A tyrosine on one of the target's helices, flanked by lysine, glutamine and arginine, offered a binder both an aromatic ring to lean on and a hydroxyl for hydrogen bonding. The target was the Phage-Barnase-EndoU-ColicinE5/D-RelE like nuclease 4 domain-containing protein of Salsuginibacillus halophilus, or possibly one domain of it, and the binder was a 76-residue helical miniprotein.

Target sequence: MPSRTTYINNKYLGLLKPRSFFVQNAGRGMALSANNHTIQDIAQMYHNNLLHKMYIFHLKGNRPPVKVKFDEGHLAHLIGLHYFDFKRSEALFQDLLDGKITWQTLKKRNKGNYKQFQYRMYYIIHLHDVLQKGRLAVYDGHLKADLMIYHRAEKQYLSLGLYEIDSKHHIYVPTTFMENKKNRLAEAEHYEVKKREVKKV

Starting binder: DEEDAKEFDEDSEDTIENVRSLFKKISKLSKSKPEKYREILKELQEEFEKAIEEKDLDLLWFVNFASNELLIELSQ

Backbone model:
């Protein structure tokens, strides 16, 4: 049997096929050729692989497992839509799936944040790989996260912040996604993951 | 290096203005809040100056994001 990681990766690769060769613009500075997928593609990846699932990381060394839960509201926050005057809701997630929110929409709403979150949205297509392959580290910085899970892809360290909402059952929710050229977690305490599971919830 | 500096010069201007605007709003709202918030603002301001001096776009974007989140927290 192919492994779950192999099956998921094959399905994921189909979603990551470059869009850039289909996009031709006279004003190429506005088209930002680094974007090979739409916001709808991101929502579809999230829907197919993360939504209403719990990712369970079984750790070495007598530590309790880390369980990460994904809901409809989390994606909009991770891609920063609240900075673009969108109110967080389940209806917003459906709008993302329906393709109602585009790159042009975001640029018109908040030019000051657009470039940063354009890059974030470019890299977040790899979020499933971060969960499947990433290293788990303790986070003690200023962002709202207790742990980070991170993976290197496309010459960037892609990290997902995890915030504990239920210490009794060790349940976390995603709170932030970031890309960095440097590994800012290299010196952090790491938890060694011995097994990864995915369950519907 | 030279590629990082070019990327910064091309991509940072709007973010720099946004961070400065955020710092003004955070400074105003933090006056009535516990001292820890003014300490966080001071650290973000130091990292902001470092990001500009070093042309570190990753650090600049971290400061922008952390400042946005701090403003949200102070506004609740």
């Amino acid at each position: 049997m192919p492994s779950r990681t192999t099956y998921i990766n094959n399905k994921y690769l189909g979603l990551l096929k470059p869009r850039s060769f289909f996009v031709q613009n006279a004003g190429r500075g506005m088209a930002l050729s680094a974007n090979n997928h739409t916001i709808q593609d991101i929502a579809q990846m999230y829907h197919n692989n993360l939504l209403h699932k719990m990712y369970i990381f079984h750790l070495k060394g007598n530590r309790p497992p880390v369980k990460v839960k994904f809901d409809e509201g989390h994606l909009a926050h991770l891609i920063g839509l609240h900075y673009f005057d969108f109110k967080r809701s389940e209806a917003l997630f459906q709008d993302l799936l329906d393709g109602k929110i585009t790159w042009q929409t975001l640029k018109k709403r908040n030019k000051g944040n657009y470039k940063q979150f354009q890059y974030r949205m470019y890299y977040i297509i790899h979020l499933h790989d971060v969960l499947q392959k990433g290293r788990l580290a303790v986070y003690d910085g200023h962002l709202k996260a207790d742990l980070m899970i991170y993976h290197r892809a496309e010459k960037q360290y892609l990290s997902l912040g995890l915030y504990e909402i239920d210490s009794k059952h060790h349940i976390y929710v995603p709170t932030t996604f970031m890309e960095n050229k440097k590994n800012r977690l290299a010196e952090a305490e790491h938890y060694e993951v011995k097994k990864r599971e995915v369950k519907k919830v | 290096d030279e590629e990082d500096a070019k990327e910064f010069d091309e991509d940072s201007e709007d973010t720099i203005e946004n961070v400065r605007s955020l710092f003004k709003k955070i400074s105003k709202l933090s006056k009535s809040k516990p001292e820890k918030y003014r300490e966080i603002l001071k650290e973000l301001q130091e990292e902001f100056e470092k990001a500009i001096e070093e042309k570190d776009l990753d650090l600049l974007w971290f400061v922008n994001f952390a400042s946005n989140e701090l403003l949200i927290e102070l506004s609740q």

All structures and outcomes described here were computed, and none was checked by experiment.

That tyrosine was Y119. The binder's first helix approached the target's K111, K115, Y119 and K181, while its third ran past Y83, N113, Q116 and L143. Each design was made from the best one so far, called the template, and compared with it. Mutated positions always belong to the binder.

The first design carried W61→F in helix 3. The tryptophan had rested against the target's K115, Q116 and Y119, with a backbone hydrogen bond to Q116. The mutation was computed to be highly favorable, and this design became the template. Phenylalanine kept the same partners, but the binder settled into a different position, bringing its E7 and L57 against the target's Y119 while giving up some contacts elsewhere. The smaller ring probably allowed a closer fit around the tyrosine.

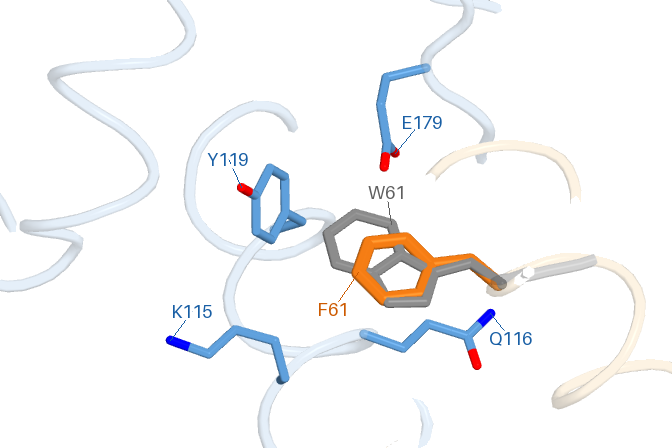
W61→F beside the target's K115, Q116 and Y119, with the old side chain in gray, the new one in orange and target residues in blue. In every panel, a dashed line is a polar contact in that particular model; the text counts only contacts that most of the models share.

E73→L replaced a helix 3 glutamate that had no lasting contact with the target. The result was computed to be unfavorable. Leucine reached the target's T6 and the binder moved, so the added hydrophobic contact may have come at the expense of a better placement.

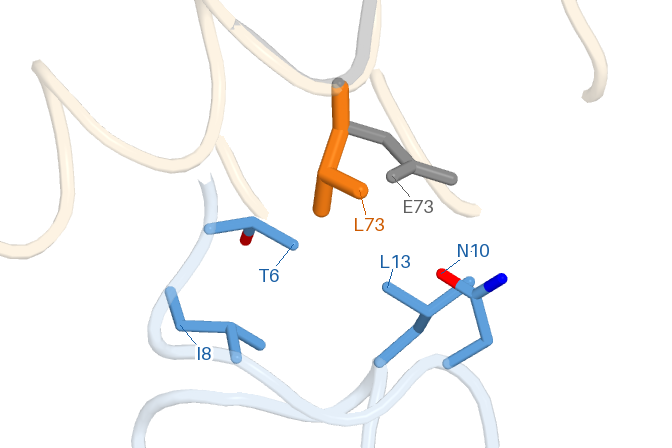
E73→L with the target's T6, I8, N10 and L13.

In helix 1, D4→E lengthened a side chain that formed a salt bridge with the target's K181. This was computed to be unfavorable. The glutamate only grazed S20 and K181, and the repositioned binder brought its E47 and F62 against the target's L13. The charge was unchanged, which suggested that the salt bridge depended on the shorter reach of aspartate.

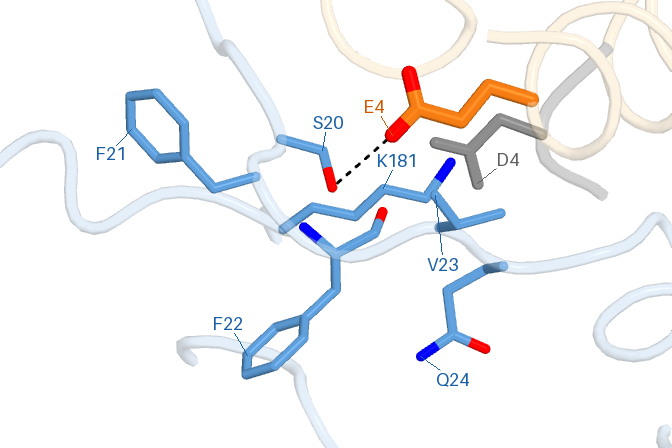
D4→E near the target's S20, F22 and K181.

D1→S altered the binder's first residue, which lay against the target's F22. The computed effect was neutral, and the template was retained. Serine made no persistent contact and the binder shifted, so the touch on F22 appeared dispensable.

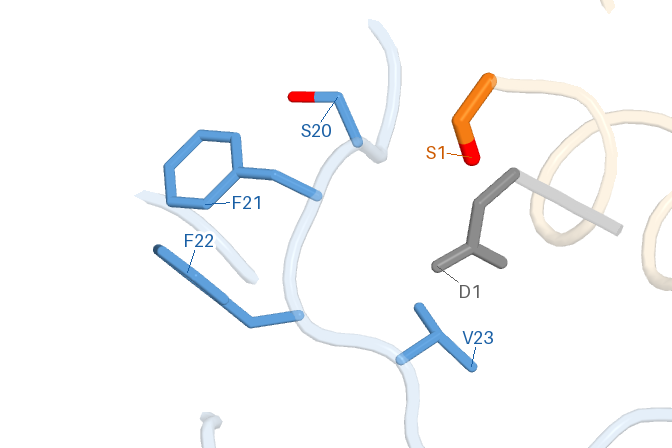
D1→S with the target's S20, F21, F22 and V23.

The helix 1 glutamate replaced in E3→S had only brushed the target's N25. Its replacement was computed to be strongly unfavorable. Serine had no stable partner, and as the binder moved, its E7 lost a packing contact with the target's R28 and its D58 lost a salt bridge to the same arginine. E3 may have helped indirectly, by adding negative charge near a basic surface.

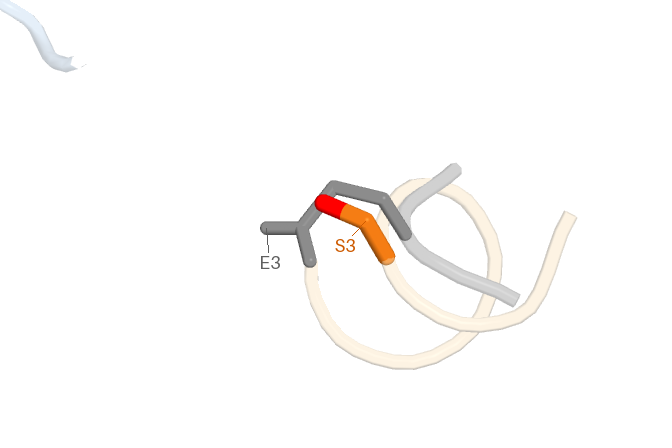
E3→S, with no target residue near enough to be drawn.

D14→L put a hydrophobic side chain in place of a helix 1 aspartate that lay against the target's K111 and formed a salt bridge with it. Computation rated this highly unfavorable. The complex could not be modelled reliably, so the leucine's contacts were unknown. Removing the partner of the lysine's charge was a plausible cause.

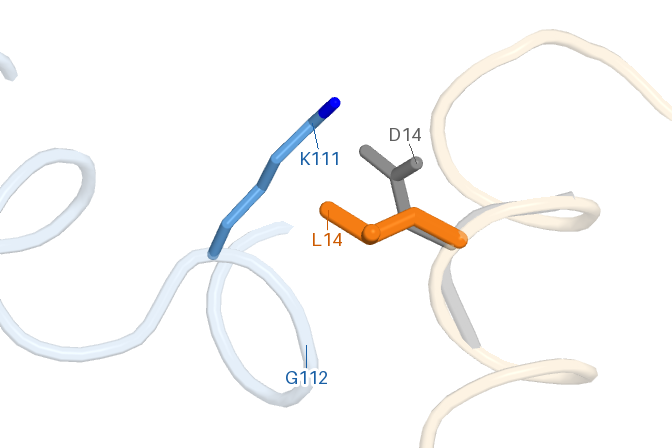
D14→L overlaid on the template's pose, beside the target's K111 and G112.

One turn earlier, D11→E extended an aspartate that touched the target's K115 and Y119, forming a salt bridge with the former and a hydrogen bond with the latter. The longer residue was computed to be unfavorable. It kept the salt bridge and reached G29 but left Y119, and in the shifted complex the binder's E7 no longer packed against that ring either. A short side chain seemed better suited to engaging lysine and tyrosine together.

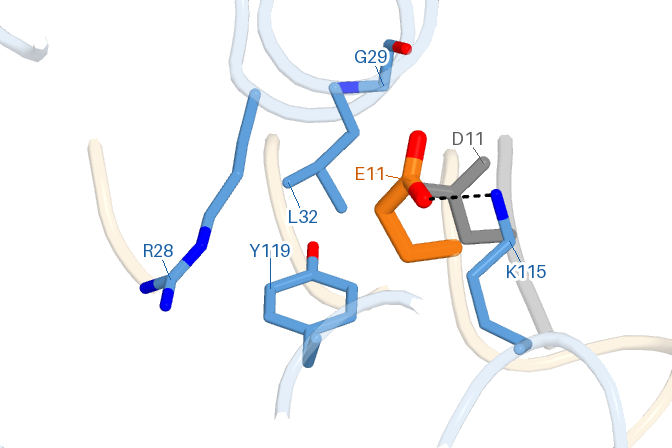
D11→E among the target's G29, K115 and Y119.

E73→P returned to the helix 3 glutamate without a regular target partner. Proline was computed to be very unfavorable, and no dependable binding arrangement emerged. Since it cannot donate a backbone hydrogen bond, it may have disturbed the end of the helix. That would not account for the leucine result, however, and the loss of negative charge could have mattered in both.

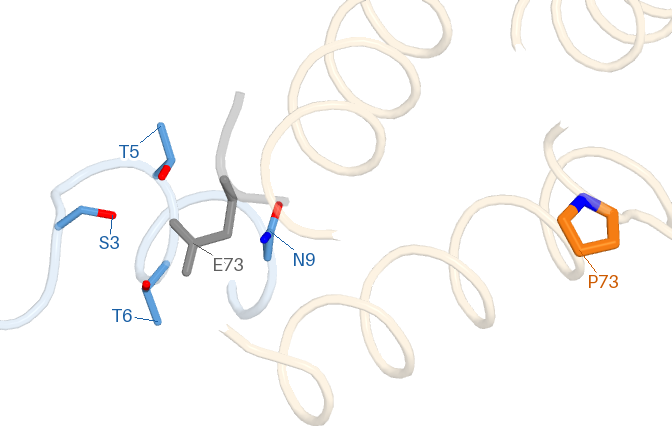
E73→P overlaid on the template's pose, near the target's S3, T5, T6 and N9.

The next design combined D11→N/E43→S/F62→M. In the template, D11 bridged the target's K115 and Y119, E43 in helix 2 had no consistent contact, and F62 in helix 3 lay against the target's Y12 and L16. Together the mutations were computed to be favorable, and all three passed into the new template. N11 hydrogen-bonded to both K115 and Y119, S43 hydrogen-bonded to the target's H142, and M62 rested against that histidine. With the binder repositioned, its L44 also met H142, its D56 paired with R184 and its F65 reached R120. Better engagement of the H142 loop may have contributed, but no single mutation could be credited.

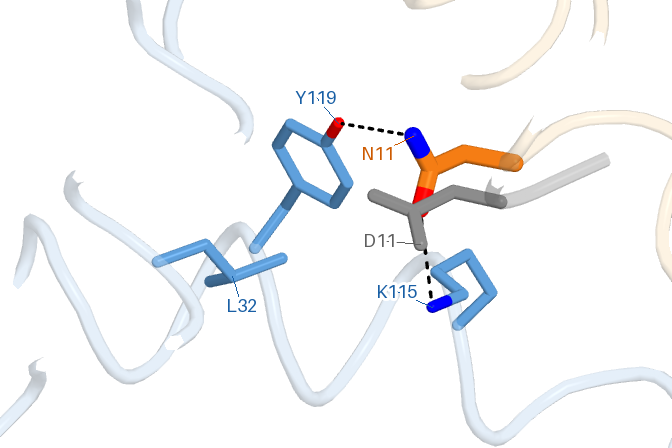
D11→N, one of the design's three mutations, with the target's L32, K115 and Y119.

E7→D shortened a helix 1 glutamate that lay against the target's R28 and Y119, formed salt bridges with R28 and K181, and hydrogen-bonded to Y119. The change was computed to be strongly unfavorable. Aspartate retained only the hydrogen bond. The binder also lost its contacts from D58 to R28, F65 to R120 and E69 to H82. Glutamate's extra methylene was apparently needed to reach the basic residues.

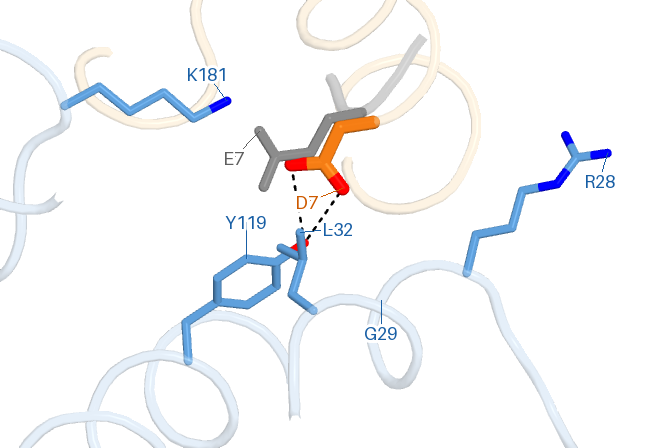
E7→D with the target's R28, Y119 and K181.

The same shortening was made in helix 3 with E69→D, where glutamate had hydrogen-bonded to the target's H82 and Y83. Here it was computed to be favorable, and the design became the template. Aspartate gave up H82 but lay against Y83 while keeping the hydrogen bond to it. The binder's F65 traded the target's L143 and T176 for N113 and Q116. The shorter acid probably fitted more snugly beside the tyrosine.

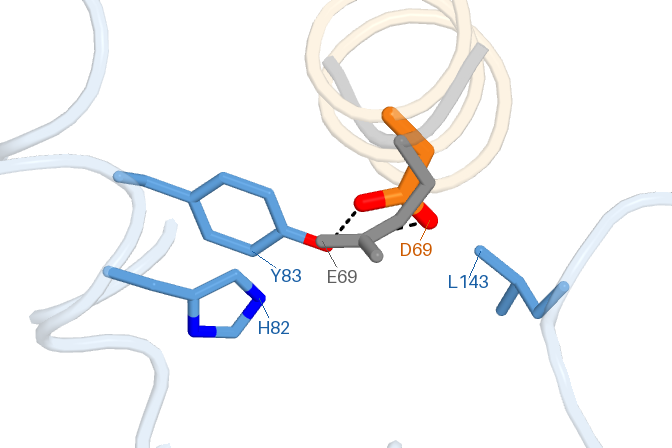
E69→D beside the target's H82, Y83 and L143.

F65→L removed a helix 3 ring that contacted the target's Y83, N113, Q116 and R120. The computed outcome was essentially unchanged, and phenylalanine stayed. Leucine touched Y83 and L143, and the binder's D4 gained packing against K181. Despite its central location, the position did not seem to require an aromatic residue.

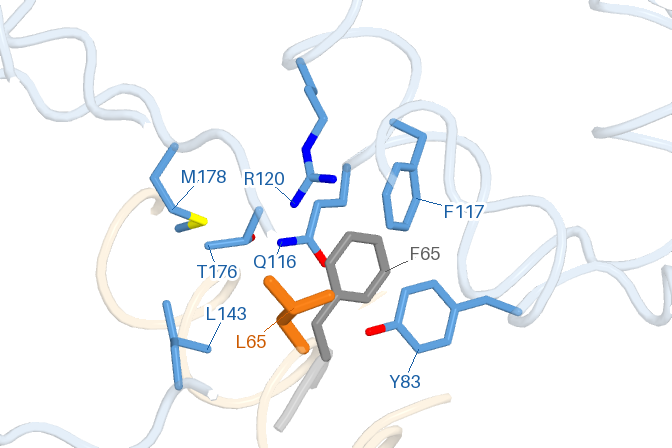
F65→L among the target's Y83, Q116, R120 and L143.

F65→S replaced the same ring with a small polar group. This too was computed to be neutral and was not carried forward. Serine stayed against the target's Y83, with a backbone hydrogen bond to it, and also hydrogen-bonded to Q116 and R120. Polar contacts may have made up for lost packing in these mixed surroundings.

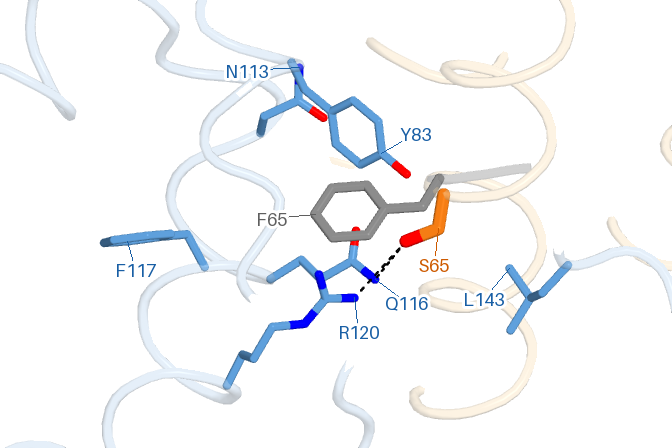
F65→S with the target's Y83, N113, Q116 and R120.

Next along helix 3, A66→G deleted a methyl group in marginal contact with the target's H142 and L143. Computation showed no clear difference, so the template stood. Glycine made no lasting contact, the binder's L44 left H142, and its M62 moved from H142 and L143 to R184. These particular packing contacts appeared replaceable.

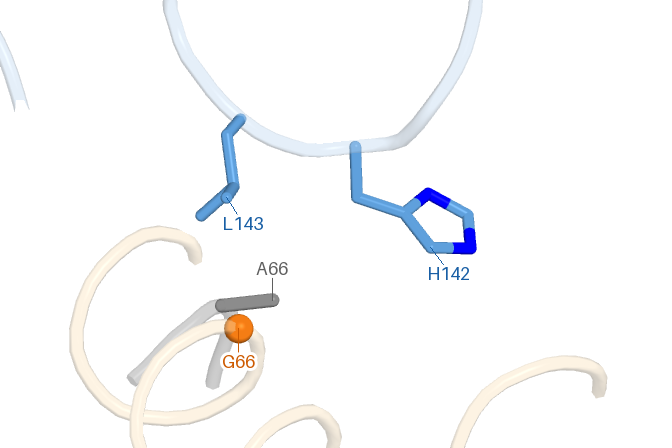
A66→G beside the target's H142 and L143.

In helix 2, E47→N neutralized a glutamate that just reached the target's H142. The mutation was computed to be unfavorable. Asparagine found no steady partner, and the binder's M62 again exchanged H142 and L143 for R184. Because that exchange had been tolerated with A66→G, the contacts did not explain the result, though the lost charge may have played a part.

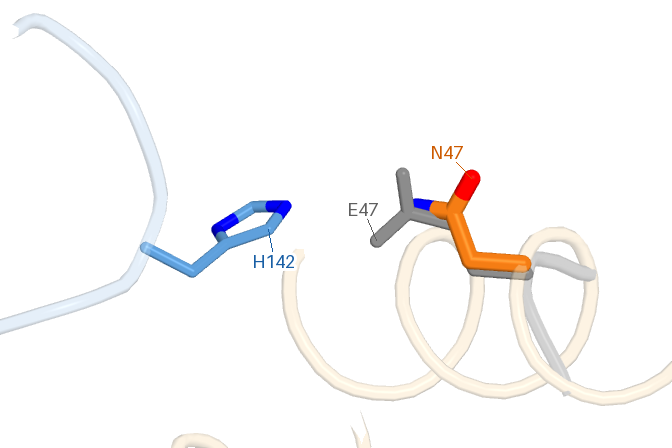
E47→N near the target's H142.

L57→Y enlarged a helix 3 residue that sat against the target's Y119. The substitution was computed to be highly unfavorable. The new tyrosine only skimmed the target's R28. The binder's E7 and N11 both lost their packing against Y119, and N11 lost its hydrogen bond to K115. The bulky ring probably crowded this cluster apart.

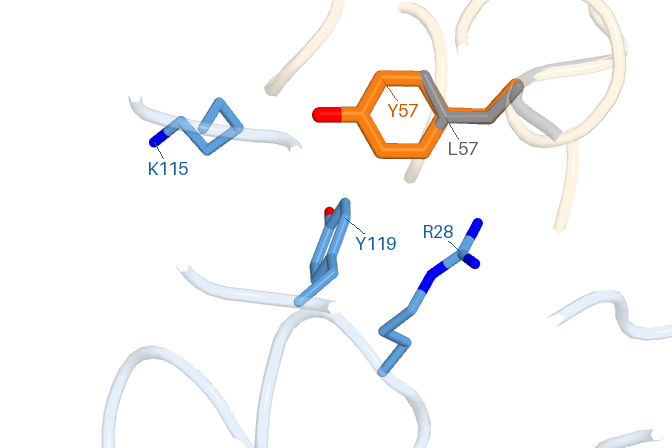
L57→Y with the target's R28, K115 and Y119.

The best design overall carried D11→N/E43→S/W61→F/F62→M/E69→D. It was computed to be far more favorable than the starting binder, and its interface was predicted with confidence.

Final binder: DEEDAKEFDENSEDTIENVRSLFKKISKLSKSKPEKYREILKSLQEEFEKAIEEKDLDLLFMVNFASNDLLIELSQ

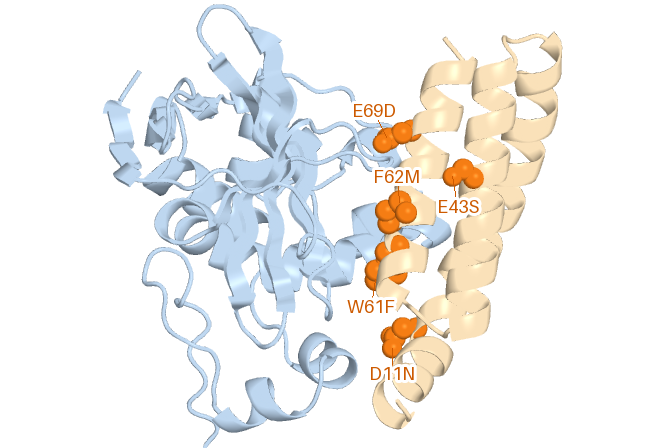
The whole final complex, with the target in pale blue, the binder in pale orange and side chains that differ from the start as orange spheres.

The predictions favored a close fit around the target's Y119, supplied by the binder's E7, N11, L57 and F61: a long acid, a short polar residue and moderately sized hydrophobic side chains. Larger residues at 11, 57 or 61 fared worse. For the basic surface they favored acids of the appropriate length, with glutamate at 7 for the target's R28 and K181, aspartate at 4 for K181 and aspartate at 14 for K111.

Beside the target's Y83, the predictions preferred aspartate at 69, while position 65 accepted phenylalanine, leucine or serine. S43 and M62 met the target's H142, although they were favored only as part of a combination. The binder's D56, D58, N64 and N68 added polar contacts but were never varied. The changes predicted to do harm were crowding Y119, shortening E7, lengthening D4, making position 14 hydrophobic, and replacing the glutamates at 3, 47 and 73, even though these three had little or no direct contact with the target.